Scientist: The site's most distinctive residue is the methionine that begins the target's chain. The target is a probable bacterial inosine/xanthosine triphosphatase: MKRVVVASANPVKINTTEIGFAKMFPEVLFKVEGISAPSGVSDQPMSEEETMIGATNRANNVAKLVPNADYWVGIEGGLEERNGGMEGFAWIVVKSKNGKFGKGRTGAFFLPKKVVQLIKQGKELGEADDIVFGLKNSKQANGAVGILTGDVLTRTTFYEPAVILALIPFKNPRLYD

The starting design is a 70-residue minibinder: MSDRMDPADVAREVARELPVGESIEVHPPQLRRPIDGDDIAAFSELFGVRITRRPDGYTVERVSDAGRNR

Structure prediction before any mutation:
């Protein structure tokens, strides 16, 4: 049995990490736990680079808090302005006990213009979503991706491929040594 | 195929390695076959685990010290 620590107390992030690990390593049982750890970047990263740095910092910081584990996982959502639009995505960083890193990103989707306008005025994505969609706590459920797809994608199914992608180096250690 | 676990091996590993009162999640792709009601009853007695069905798999909880040396 191997231990995985996610740098978040969010049940969706913990469960998605567990599913991704189980799919990539079906012969291994995982104990997956979540403990909040800081990103060292803004609360809402506004570039892909800042988002990846935030995810990496969360993995490294949770490794300091819980050093007796096999893997540490940082998950960071972020935004990037592109051609007058704005894309939403998340980076996932997995650190192994050997100090090796794997990284994966979700797909990206463009936000509605009304949401982008509010973000440019200084609102966070969750607040902008609540205003435009007339919802409470949309940030904690399936978020914008769930609302905008009519739950065809959930936060779990949106993040899970990125967890799987972040695990590629650990499934192929000879190719990535 | 050869990557998948027998349900009894899962229950045995939980009984050996997980503290009492803790649980893990087990997903269908990890198993050579589904965990049925007879398995749940047998593994509770043999290994001291409680198995709960979920939409996406099973929660396996260690509830006693039974099976620690199995």
């Amino acid at each position: 049995m191997k231990r995985v620590v996610v740098a978040s107390a969010n049940p969706v992030k913990i469960n998605t990490t567990e599913i991704g690990f189980a799919k990539m390593f079906p012969e291994v049982l995982f104990k997956v736990e979540g403990i909040s750890a800081p990103s060292g970047v803004s609360d809402q990263p506004m570039s892909e680079e800042e988002t990846m740095i935030g995810a990496t910092n969360r993995a490294n910081n949770v490794a300091k808090l819980v050093p007796n584990a096999d893997y540490w996982v940082g998950i960071e959502g972020g935004l990037e302005e592109r051609n007058g639009g704005m894309e939403g995505f998340a980076w996932i960083v997995v650190k192994s006990k050997n100090g090796k890193f794997g990284k994966g990103r979700t797909g990206a989707f463009f936000l509605p213009k009304k949401v982008v306008q509010l973000i440019k005025q200084g609102k966070e994505l969750g607040e902008a979503d609540d205003i435009v969609f007339g919802l409470k706590n949309s940030k904690q459920a399936n978020g914008a991706v769930g609302i905008l797809t009519g739950d065809v994608l959930t936060r779990t199914t949106f993040y899970e491929p990125a967890v799987i992608l972040a695990l590629i180096p650990f499934k192929n250690p000879r190719l990535y040594d | 195929m050869s990557d998948r676990m027998d349900p009894a091996d899962v229950a045995r590993e939980v009984a050996r390695e997980l503290p009492v009162g803790e649980s893990i999640e087990v997903h269908p792709p990890q198993l050579r076959r589904p965990i049925d009601g007879d398995d749940i009853a047998a593994f509770s007695e043999l290994f001291g685990v409680r198995i709960t069905r979920r939409p996406d798999g099973y929660t396996v909880e260690r509830v006693s010290d039974a099976g620690r040396n199995r």

Colleague: Beside the target's M1 lie L29 and K31, and a helix carries its N15, E18, I19, A22 and K23. All structures and effects here are computed by a model, not measured. Each mutant is compared with the incumbent, the best design so far.

Scientist: The binder's E17, in its first helix, hydrogen-bonds to the backbone of target M1. What does E17→R do to binding?

Colleague: It is predicted to weaken it. The model cannot place this mutant confidently, so the cause is uncertain, but an acid may suit the chain's positive amino terminus better.

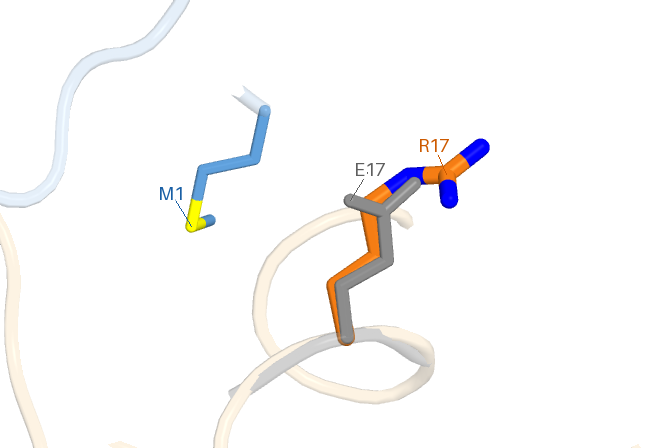
E17→R overlaid on the earlier pose near target M1, with the old side chain gray, the new one orange and target residues blue. Only one of the repeated predictions is pictured each time, with dashes for its possible hydrogen bonds; the discussion ignores those that don't recur across predictions.

Scientist: The binder's loop residue H27 rests against target A22. Suppose H27→K were present. Would it bind more poorly?

Colleague: Yes, by prediction. Again no reliable pose emerges; perhaps a flexible, charged chain is a poor substitute for a ring here.

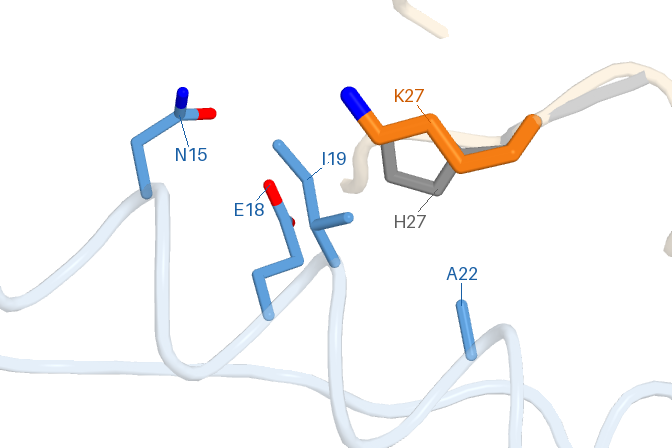
H27→K overlaid on the earlier pose, with target N15, E18, I19 and A22.

Scientist: E25, on the binder's first strand, lies against target E18 and makes a backbone hydrogen bond with it. Tell me if E25→S compromises binding.

Colleague: It doesn't; predicted binding strengthens greatly, and this mutant becomes the incumbent. Serine hydrogen-bonds to E18. The binder's P29 now meets target K23, and its R54 and D56 hydrogen-bond to target N15. Removing an acid beside another acid probably relieves repulsion.

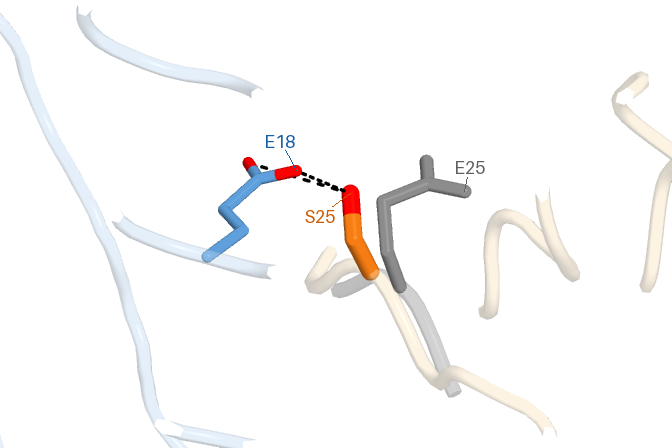
E25→S beside target E18.

Scientist: The binder's L18, in a loop, packs against target M1. Is L18→A worth synthesizing for tighter binding?

Colleague: No, it is predicted to bind far worse. Alanine hardly reaches M1, although the binder's E22 gains a salt bridge to target R3 and packing against K31. Leucine's nonpolar cover for the methionine seems to matter more.

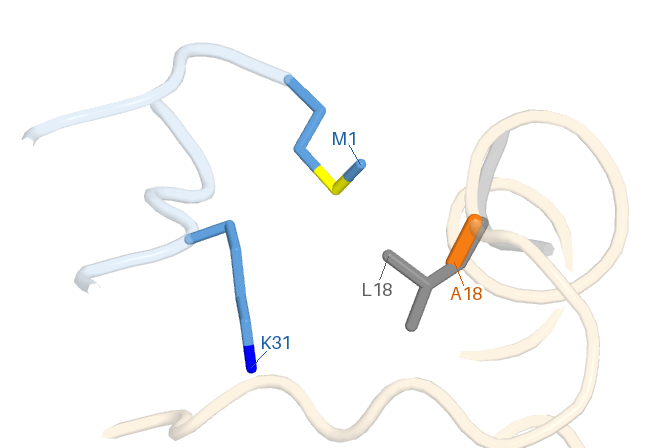
L18→A with target M1 and K31.

Scientist: The binder's strand residue V26 only grazes target L29. Does V26→F tend to improve or spoil binding?

Colleague: It spoils it badly in the model. Phenylalanine packs on L29 and new hydrogen bonds appear elsewhere, but the binder's S25, H27 and P29 lose their respective holds on target E18, A22 and K23. The bulky ring probably shifts the binder against the target's helix.

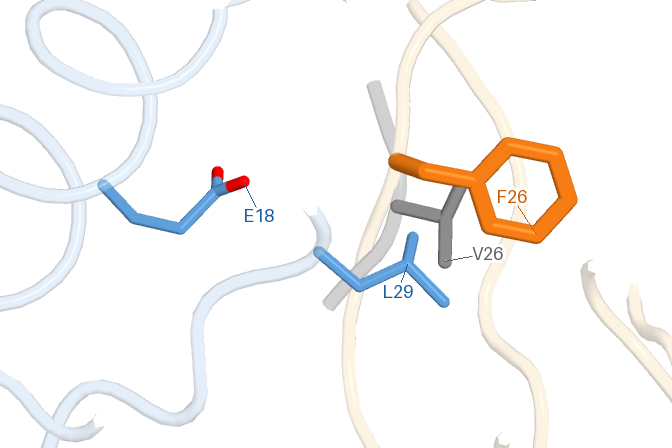
V26→F with target E18 and L29.

Scientist: In the incumbent, H27 touches target E18 and A22. In what direction, if any, would H27→F move binding?

Colleague: Upward, the model predicts, so it is carried forward. Phenylalanine keeps both contacts and adds target I19, though the binder's P29 loses its packing on K23 and D56 its bond to N15. A nonpolar ring likely suits this greasy patch of helix.

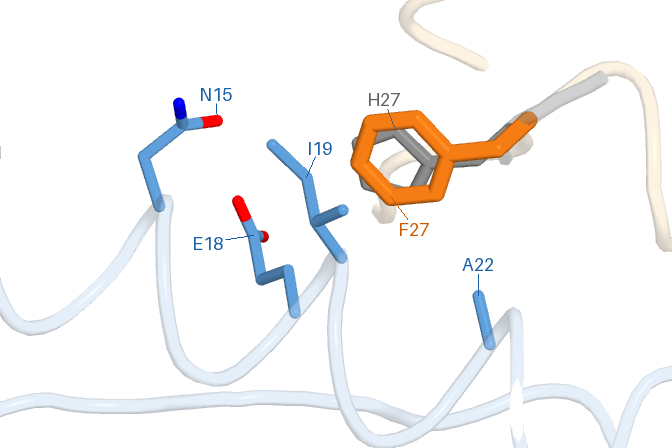
H27→F with target N15, E18, I19 and A22.

Scientist: The binder's loop residue P29 now just brushes target K23 and P26. What does P29→V do?

Colleague: It strengthens predicted binding and joins S25 and F27 in the incumbent. Valine packs against K23, presumably along the lysine's hydrocarbon stem. Losing proline may also let the loop adjust.

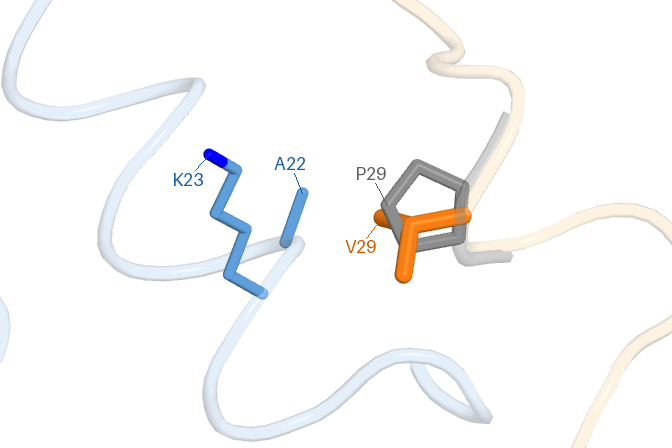
P29→V with target A22 and K23.

Scientist: The binder's S25 hydrogen-bonds to target E18. With S25→R, would it become a poorer binder?

Colleague: No, it is expected to be about as good, and serine stays. Arginine packs and forms a salt bridge with E18, and hydrogen-bonds to target N15. Since two such different residues perform alike, avoiding negative charge here is probably what counts.

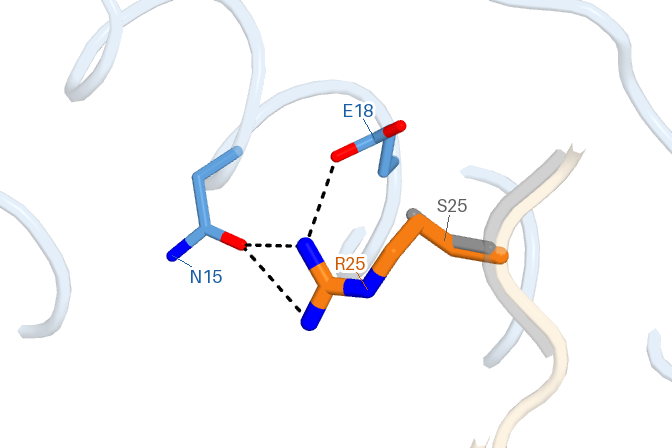
S25→R with target N15 and E18.

Scientist: The binder's R54, in a loop, now barely reaches target N15. Does R54→K compromise binding?

Colleague: No, modelled binding is intact, without a gain worth keeping. Lysine only skims target N15 and E18, suggesting a peripheral position.

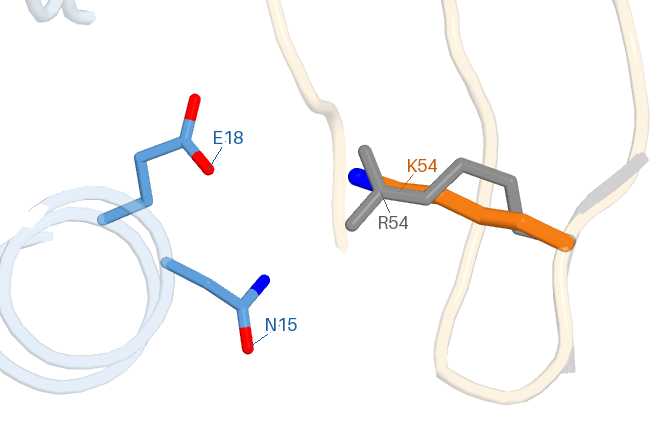
R54→K with target N15 and E18.

Scientist: The incumbent's L18 packs against both M1 and K31 of the target. Is L18→F worth making?

Colleague: No, the prediction is weaker binding. Phenylalanine keeps M1 but loses K31. The binder's E13 and E17 also stop packing on M1, and its E22 loses a salt bridge to K31. With alanine apparently too small and phenylalanine too bulky, leucine seems to fit the space.

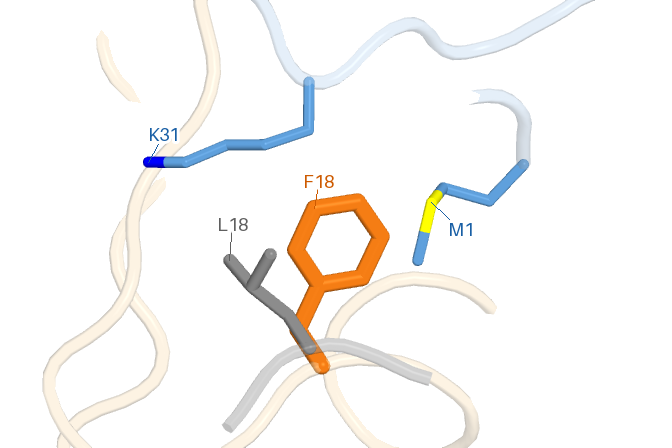
L18→F with target M1 and K31.

Scientist: The binder's F27 covers target E18, I19 and A22. Would F27→L improve or spoil binding?

Colleague: It tends to spoil it, according to the model. Leucine retains I19 and A22 but lets go of E18, and a new hydrogen bond from the binder's Q30 to the backbone of target P26 doesn't compensate. The broad ring probably matters as well as its nonpolar character.

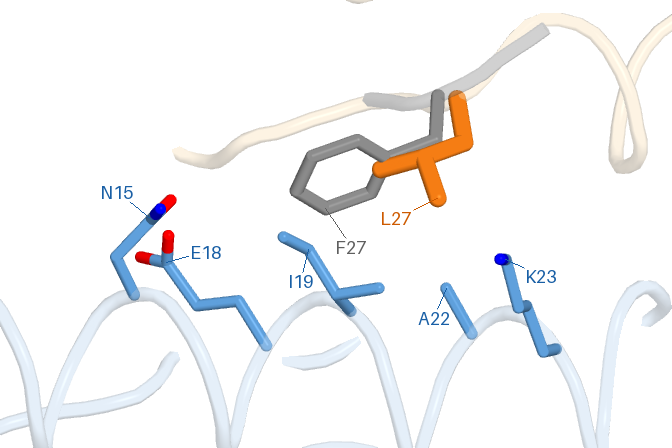
F27→L with target N15, E18, I19, A22 and K23.

Scientist: E13, in the binder's first helix, hydrogen-bonds to the backbone of target M1 and packs on M1 and L29. Which way would E13→Q move binding?

Colleague: Neither way; the prediction stays put, as does the incumbent. Glutamine keeps only L29, and the binder's L18 slips off target K31. The contacts don't explain why these losses cost so little.

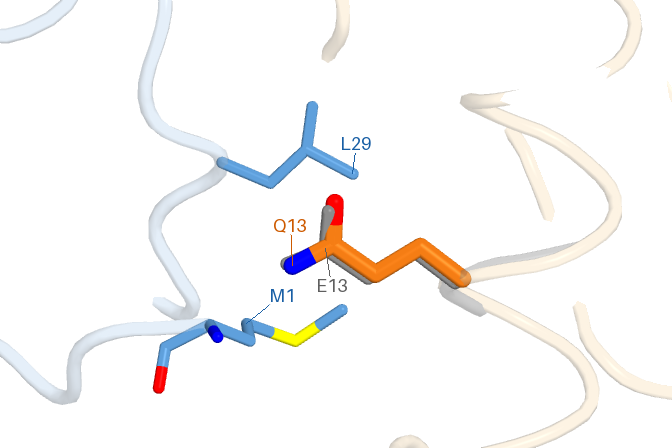
E13→Q with target M1 and L29.

Scientist: The binder's loop residue D3 sits close to a like charge, target E27. What does D3→E do?

Colleague: Nothing notable; computed binding holds steady, and aspartate remains. Glutamate lightly touches target P26 and E27. Both residues are acidic, so this leaves open whether removing the charge would help.

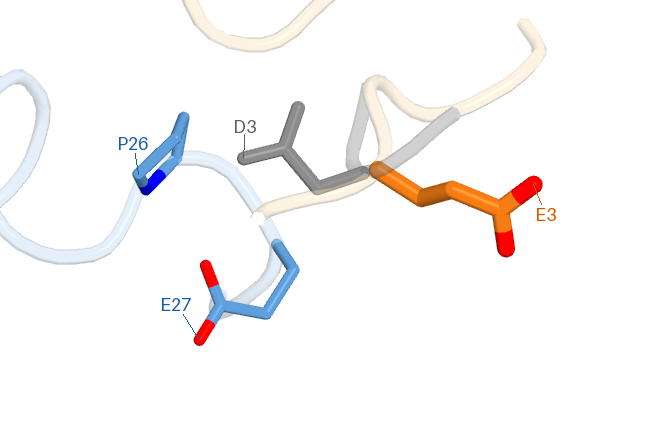
D3→E with target P26 and E27.

Scientist: Back to the binder's R54 and its faint contact with target N15. Suppose it were R54→H. A poorer binder?

Colleague: No, about as good in the model, so arginine stays. Histidine makes no lasting contact with the target. Together with the lysine mutant, that suggests this side chain contributes little.

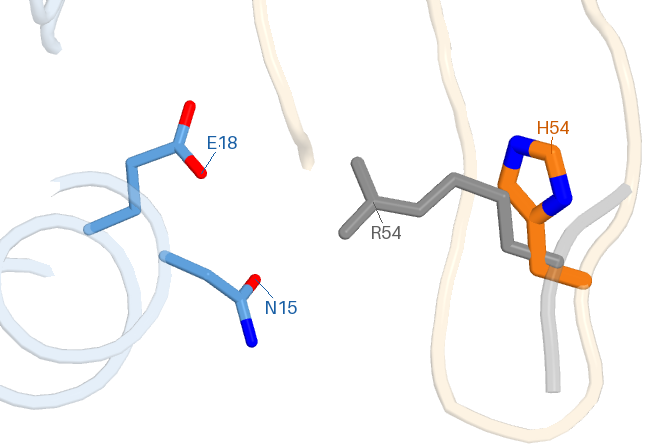
R54→H with target N15 and E18.

Scientist: M5, in the binder's opening loop, lies against target E27 and L29. Tell me if M5→H compromises binding.

Colleague: No, predicted binding is much the same, and methionine is retained. Histidine keeps both contacts and adds a hydrogen bond to the backbone of E27. That bond may merely replace one made with water.

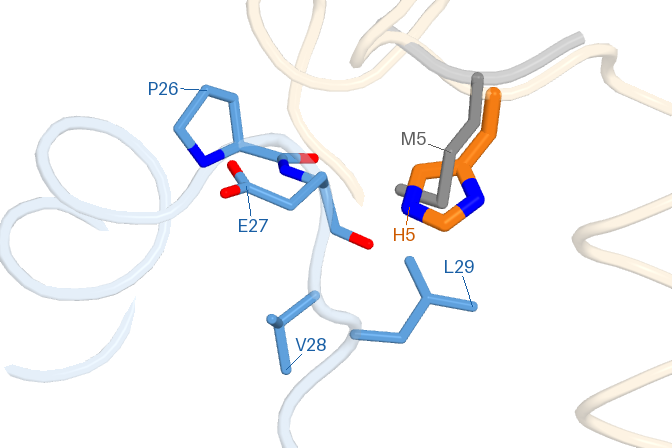
M5→H with target P26, E27, V28 and L29.

Scientist: The binder's strand residue E22 packs against target K31 and forms a salt bridge with it. Is E22→R worth synthesizing?

Colleague: No, it is expected to bind worse. Arginine leaves K31 and only grazes target E33, while the binder's S23 loses its backbone hydrogen bond to K31. Reversing the charge probably repels the lysine and loosens the pairing of the strands.

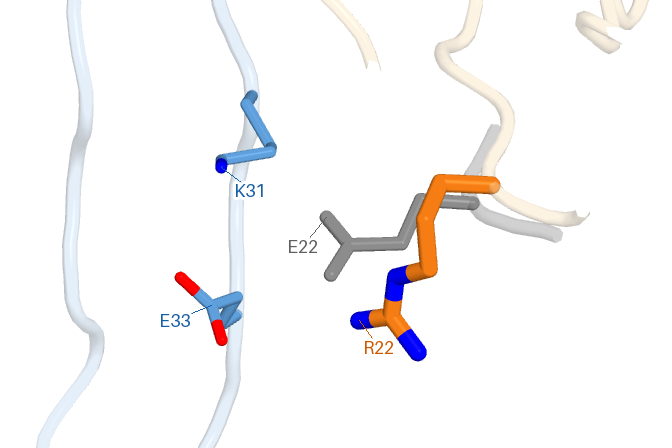
E22→R with target K31 and E33.

Scientist: The binder's loop residue D56 makes only glancing contact with target N15 and I19. Does D56→S improve or spoil binding?

Colleague: It seems to do neither in the prediction, so the incumbent stands. Serine has no steady target contact, and there was probably little to lose.

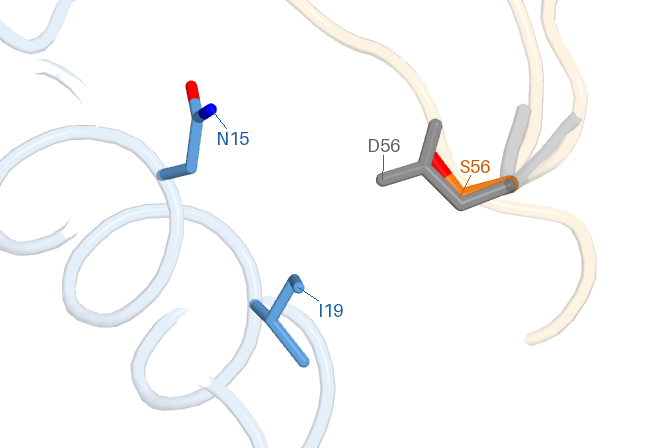
D56→S with target N15 and I19.

Scientist: Which design is best overall?

Colleague: The one carrying E25→S, H27→F and P29→V. Its interface is modelled with confidence, and it is predicted to bind far better than the start: MSDRMDPADVAREVARELPVGESISVFPVQLRRPIDGDDIAAFSELFGVRITRRPDGYTVERVSDAGRNR

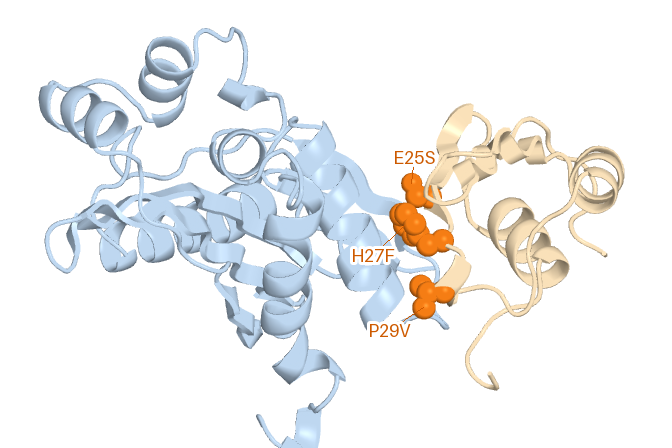
The final complex, with the target pale blue, the binder pale orange and side chains that differ from the start as orange spheres.

Scientist: So what does this target want from a binder?

Colleague: The predictions favor holding two neighboring patches. Around the target's M1, L29 and K31, they favor leucine at binder position 18, with acids at 17 for the chain's start and at 22 for K31. The binder's V10 and I24 add packing, and its S23 a backbone hydrogen bond, though those three were never varied.

Along the target's helix, they favor serine or arginine at binder position 25 facing E18, phenylalanine at 27 across E18, I19 and A22, and valine at 29 against K23. The binder's Q30, also unvaried, touches target A22, P26 and V28. Binder positions 3, 5, 13, 54 and 56 tolerate the substitutions tried.

The predictions argue against an acid at binder position 25, arginine at 17 or 22, lysine or leucine in place of the ring at 27, a bulky ring at 26, and shrinking or enlarging the leucine at 18.